The target is a YgjP-like metallopeptidase domain-containing protein from Methylococcales.

Target sequence: MEHSLPPYRLRRSPRAKYLRLLIRPDGIEVVVPTGLSDATVLAFVRQHGGWAQARLEELLARLAKLRQGQAERFPAEGGSVPLEGRETPLFIEETGGSRIRVSLEDQGLRLILPRTCGADRDRYVRDALFGWMKRRLPGRVTELIERHAPLHGLYPRQLRIKSMRTRWGSCGPANDINLNWLLGLAPLSVLEYVVVHELCHIRHRNHSRDFWELVAAHLPDWRQERQWLEAHGGGLIQRFDPAFR

Starting minibinder sequence: MEFKTAKELADSLSPEDREQFLSALRETVDDEEERGDPDPDYAMVIAKRPGKSKVFPFSLKGYLEL

Nothing here is measured in a lab: both the structures and the effects of substitutions are computer predictions.

Should the binder substitution D31T be considered a gain-of-binding change? No, predicted binding is neutral, and the start remains the running best. Asp31, in the binder's second helix, forms salt bridges with target Arg11 and Arg20, whereas threonine only grazes Arg20. Those bridges seem dispensable, though new packing elsewhere in the helix may compensate.

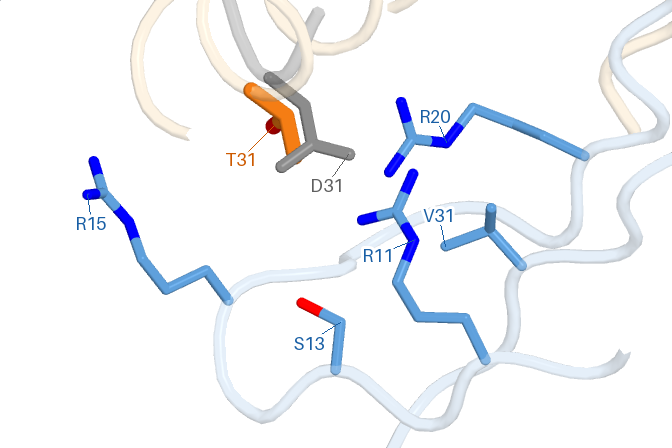
D31T is shown with the old side chain in gray, the new one in orange and target residues, including Arg11 and Arg20, in blue. The close-ups each come from a single predicted structure, whose polar contacts are dashed; the discussion ignores those that don't recur across predictions.

What does Y42E+I46S do to the strength of the complex? It is predicted to weaken it greatly. Binder Tyr42, in a loop, rests against target Ile23 and Arg55, and Ile46, in the binder's first strand, against target Phe44 and His48. The variant cannot be placed reliably. Lost hydrophobic packing is a plausible cause, but this round cannot separate the substitutions.

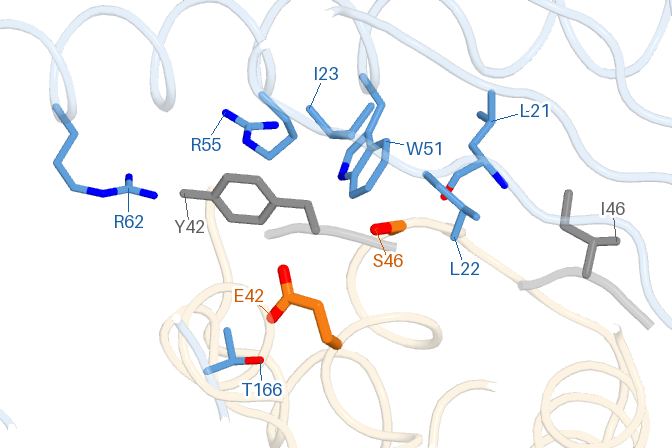
Y42E+I46S is overlaid on the earlier pose near target Ile23, Trp51 and Arg55.

Which word fits the binding of R35Q+Y42D: stronger or weaker? Weaker, in the prediction. Binder Arg35, in the second helix, pairs with target Glu29. Glutamine removes its charge, while aspartate removes the ring at binder position 42. Either loss could matter, and no dependable pose emerges to tell them apart.

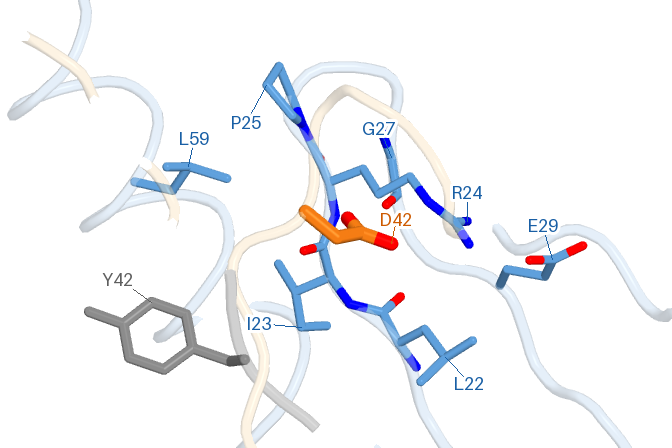
Y42D is overlaid on the earlier pose near target Ile23, Arg24 and Pro25.

Is A47Y likely to gain or lose affinity for the target? It is predicted to lose affinity. Ala47, in the binder's first strand, lies against target Tyr18. A bulky ring may not fit there, although the variant's placement is too uncertain to confirm crowding.

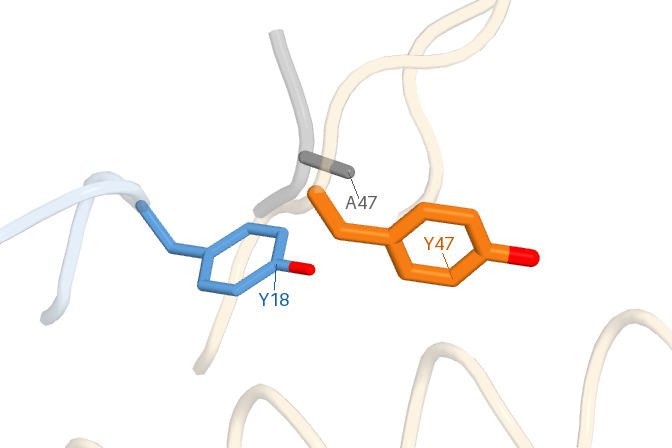
A47Y is overlaid on the earlier pose beside target Tyr18.

Should D37K be considered a gain-of-binding variant? Yes, its predicted gain is large, and it becomes the running best. Binder loop residue Asp37 sits near the similarly charged target Glu29. Lysine only brushes target Arg165, so relief of repulsion is a likelier explanation than a new bond. The modelled strand pairing also slides: binder Met44 now bonds to the backbone of target Ile23 instead of Leu21, and binder Ile46 to target Leu21 instead of Leu19.

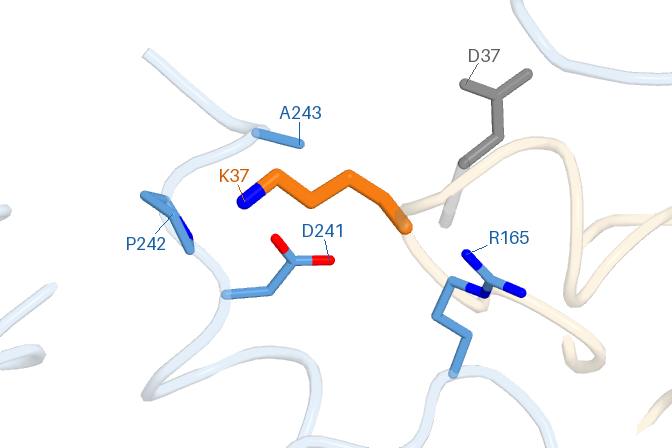
D37K is shown with target Arg165 and Asp241.

What does R35N+I46F do to the strength of the complex? It weakens the modelled complex greatly. Binder Phe46 keeps the backbone bond and the packing with target His48 and Trp51, but loses target Phe44. Binder Asn35 sheds a like-charge approach to target Arg24 and makes little contact. A poorly fitting ring may be responsible, but it is not tested alone.

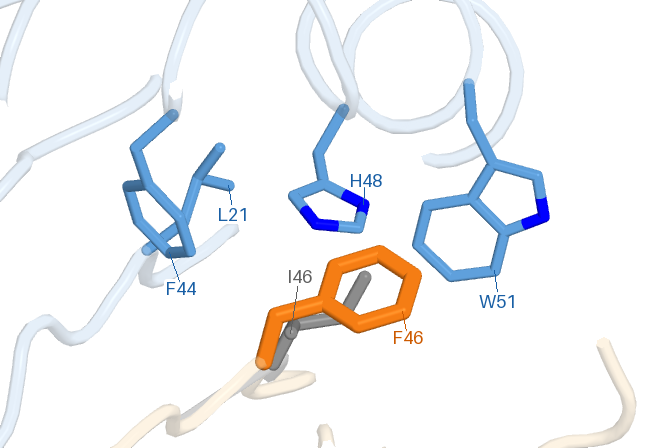
I46F is shown with target Leu21, Phe44, His48 and Trp51.

Is binding stronger or weaker with R49M? Neither; it is predicted to be about equal, and the running best stands. Both side chains at this binder loop position lean on target Tyr18, suggesting that the charge is not essential.

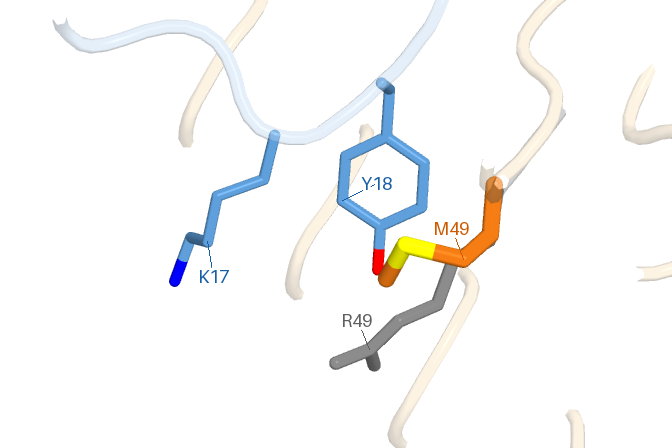
R49M is shown with target Lys17 and Tyr18.

Is M44L+E65D likely to gain or lose affinity? A loss is predicted. Binder Met44 lies against target Ile23 and Arg55, whereas leucine pairs with target Leu21 and sits among Phe44, His48 and Trp51. In the binder's tail, Asp65 trades several faint contacts for target Arg226. The altered strand pairing may be costly, though neither substitution is isolated.

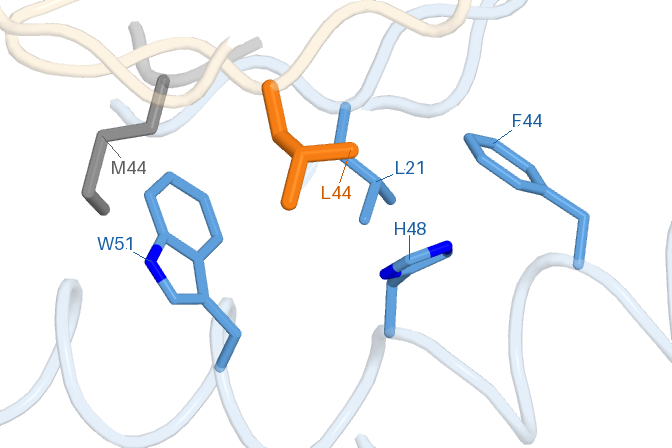
M44L is shown with target Leu21, Phe44, His48 and Trp51.

Does M44A count as a gain-of-binding variant? No, predicted binding falls sharply. Alanine only skims target Leu21 and Trp51, and the backbone bond to target Ile23 is gone. Methionine's long, nonpolar side chain probably helps hold the binder's strand against the target's.

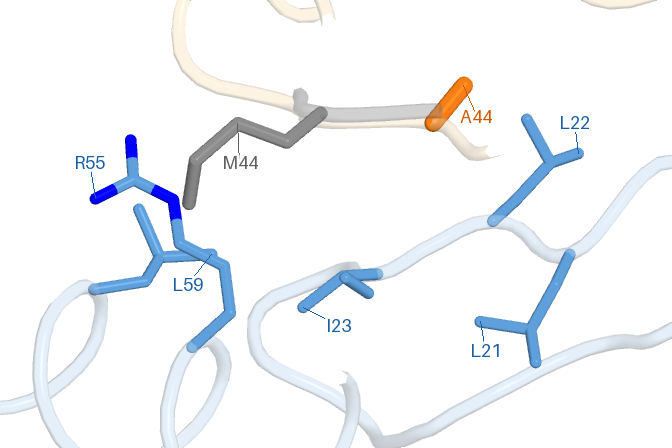
M44A is shown with target Leu21, Ile23 and Arg55.

What does Y42E alone do to the strength of the complex? It is predicted to weaken it severely. In the running best, binder Tyr42 nestles against target Pro25, Leu59 and Leu63. Glutamate instead bonds to the backbone of target Ile23 and forms salt bridges with target Arg55 and Arg62. These apparently cannot replace a ring on a hydrophobic patch.

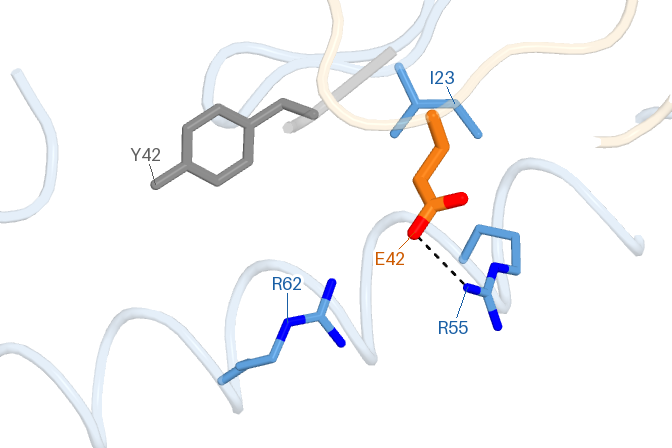
Y42E is shown with target Ile23, Arg55 and Arg62.

Which describes the binding of R26V+E33D: stronger or weaker? Weaker, as computed. In the binder's second helix, position 26 has little target contact before or after. Binder Asp33 keeps the salt bridge to target Arg167 and adds one to Lys162, plus a hydrogen bond to target Ser170. These contacts do not explain the decline.

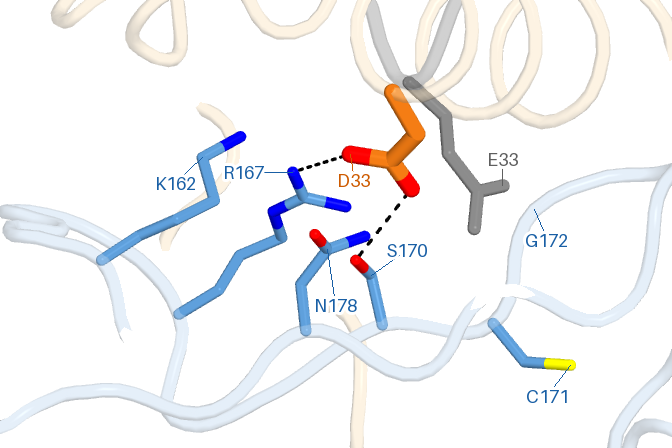
E33D is shown with target Lys162, Arg167 and Ser170.

Is M44A+I46L likely to gain or lose affinity? It is expected to lose a great deal. Both binder strand residues normally supply backbone bonds and nonpolar packing, and the variant has no trustworthy pose. Since M44A alone is already very damaging, this round says little about leucine at 46.

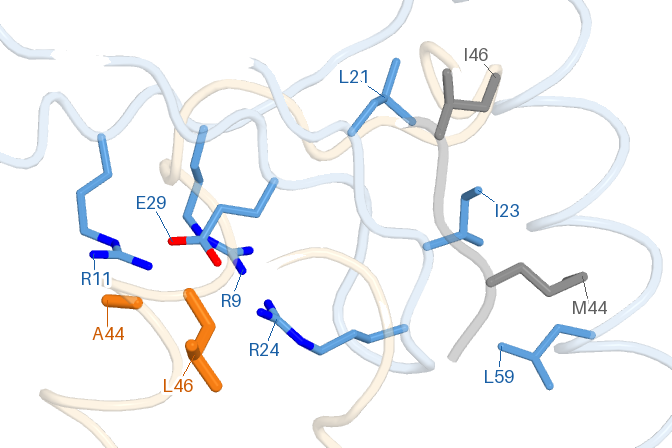
M44A+I46L is overlaid on the earlier pose near target Leu21, Ile23 and Leu59.

Should P38L be considered a gain-of-binding variant? Yes, it gains predicted binding and joins D37K in the running best. Binder loop residue Pro38 grazes target Arg165, and leucine is just as lightly engaged with target Thr166 and Arg167. The pose shifts, and binder Leu64 leaves target Trp168. Direct contacts explain little, but removing a rigid proline may let the loop settle differently.

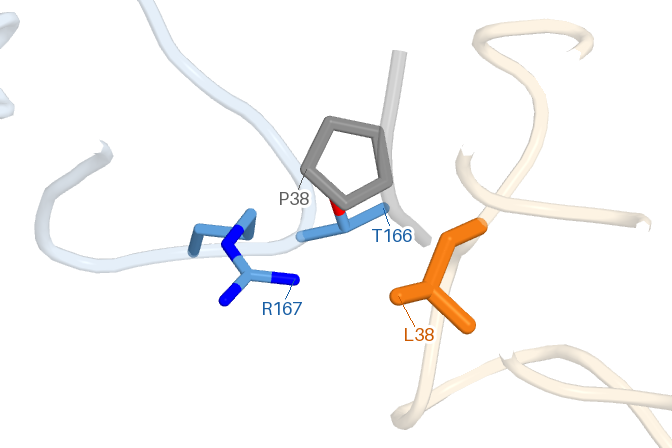
P38L is shown with target Thr166 and Arg167.

What does M1E do to the strength of the complex? Nothing notable is predicted, so it is not kept. The binder's first residue gives up packing against target Trp51 for a glancing contact with target Arg55, suggesting that this terminus contributes little.

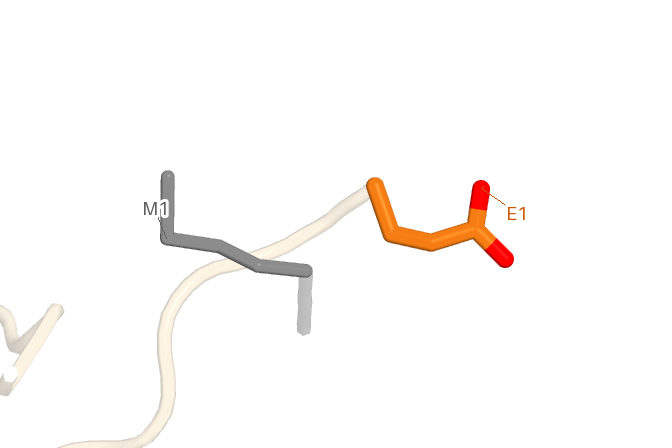
M1E is shown with no target residue close enough to draw.

Is binding stronger or weaker with S23D+E32L? Stronger, by prediction, and both second-helix substitutions enter the running best. Binder Asp23 keeps serine's hydrogen bond and packing with target Tyr18 and adds a salt bridge to target Lys17. Binder Leu32 loses a bridge to target Arg24 but ends a like-charge approach to target Glu29. Either change, or both, could account for the gain.

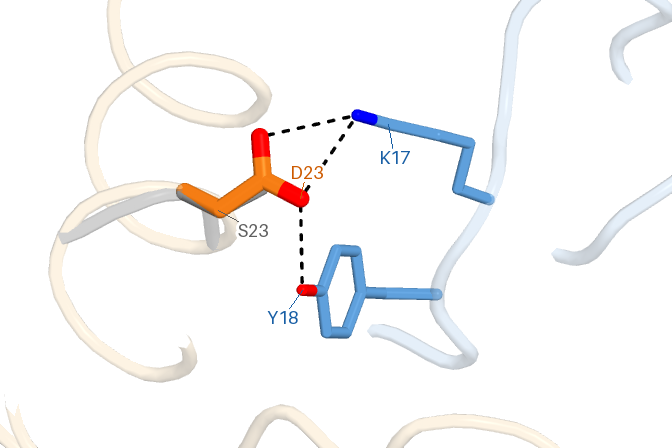
S23D is shown with target Lys17 and Tyr18.

Is D23E likely to gain or lose affinity? Likely neither; predicted affinity holds, and binder Asp23 stays. Glutamate makes the same links to target Lys17 and Tyr18, although a few neighbouring contacts lapse. Either acid seems to suit this spot.

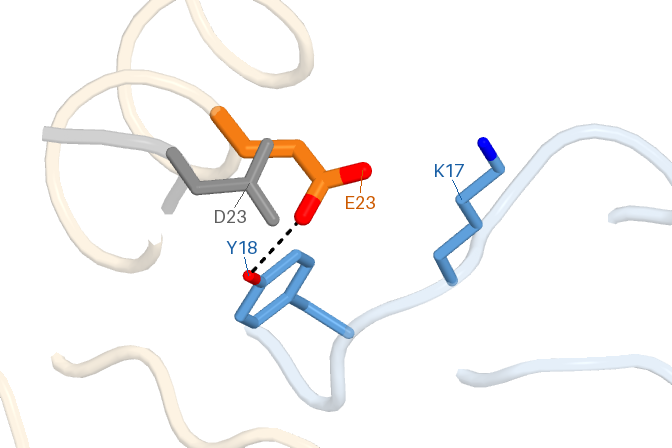
D23E is shown with target Lys17 and Tyr18.

Does E27S count as a gain-of-binding variant? No, it loses predicted binding. Glu27, in the binder's second helix, hydrogen-bonds to the backbone of target Lys17 and Tyr18 and forms a salt bridge with target Arg20. Serine scarcely reaches this site, and is probably too short, as well as uncharged, to sustain the network.

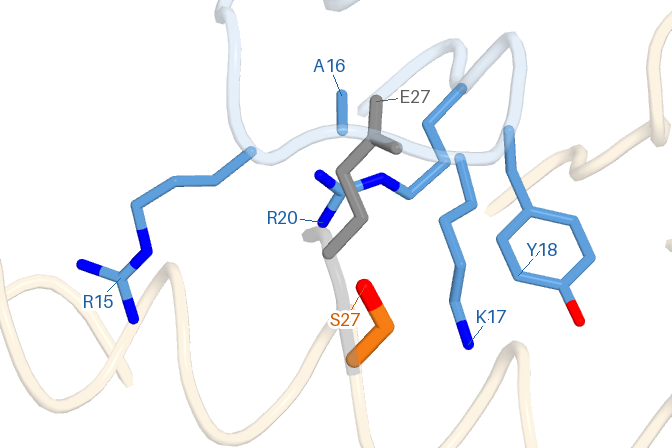
E27S is shown with target Lys17, Tyr18 and Arg20.

What does L64E do to the strength of the complex? Nothing notable in the prediction, and the running best is unchanged. Leu64, in the binder's tail, has no consistent partner. Glutamate gains a backbone hydrogen bond with target His207, which appears to add little.

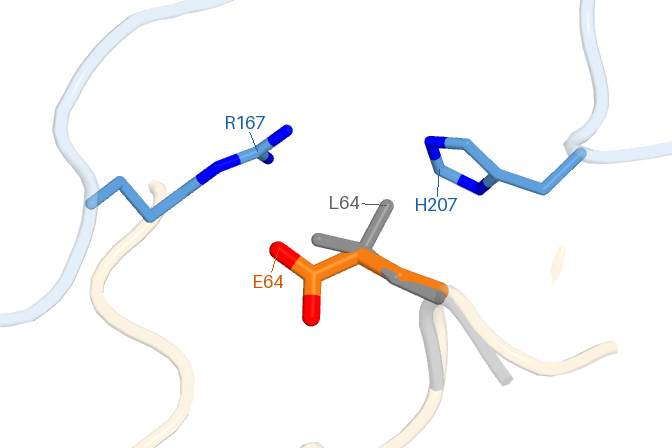
L64E is shown with target Arg167 and His207.

The best design overall carries S23D+E32L+D37K+P38L. It has a confidently modelled interface and is predicted to bind far better than the start.

Final sequence: MEFKTAKELADSLSPEDREQFLDALRETVDDLEERGKLDPDYAMVIAKRPGKSKVFPFSLKGYLEL

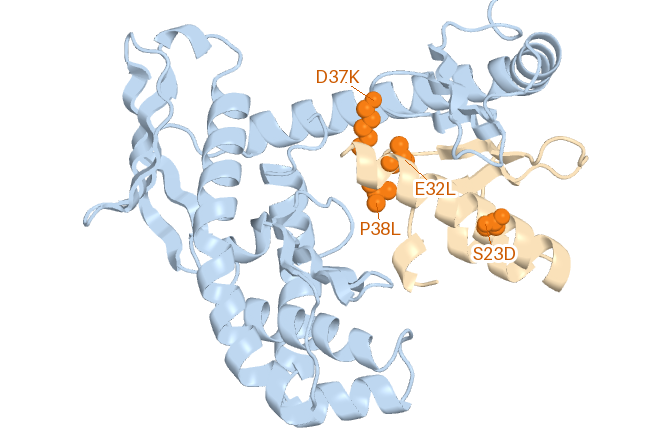
The final complex is shown with the target in pale blue, the binder in pale orange and the side chains that differ from the start as orange spheres.

The predictions favor a binder strand that pairs with the backbone of target Leu19, Leu21 and Ile23, supported by hydrophobic side chains. The clearest preferences are for aromatic Tyr42 on the binder, against target Pro25, Leu59 and Leu63, and long, nonpolar Met44, against target Ile23, Arg55 and Leu59. Binder Ile46 also looks well suited to target Phe44, His48 and Trp51, though it is never changed alone.

Around this core, the predictions favor matched charges. Binder position 27 does better with a glutamate that reaches target Arg20 and the nearby backbone. Position 37 does better with lysine, which in the final model pairs with target Asp26. An acid at binder position 23 and leucine at 32 are favored as a pair, as is leucine over proline at 38. The binder changes to avoid are an acid at 37 or 42, a small side chain at 27 or 44, and a bulky ring at 47. Extra salt bridges alone are no assurance of better predicted binding.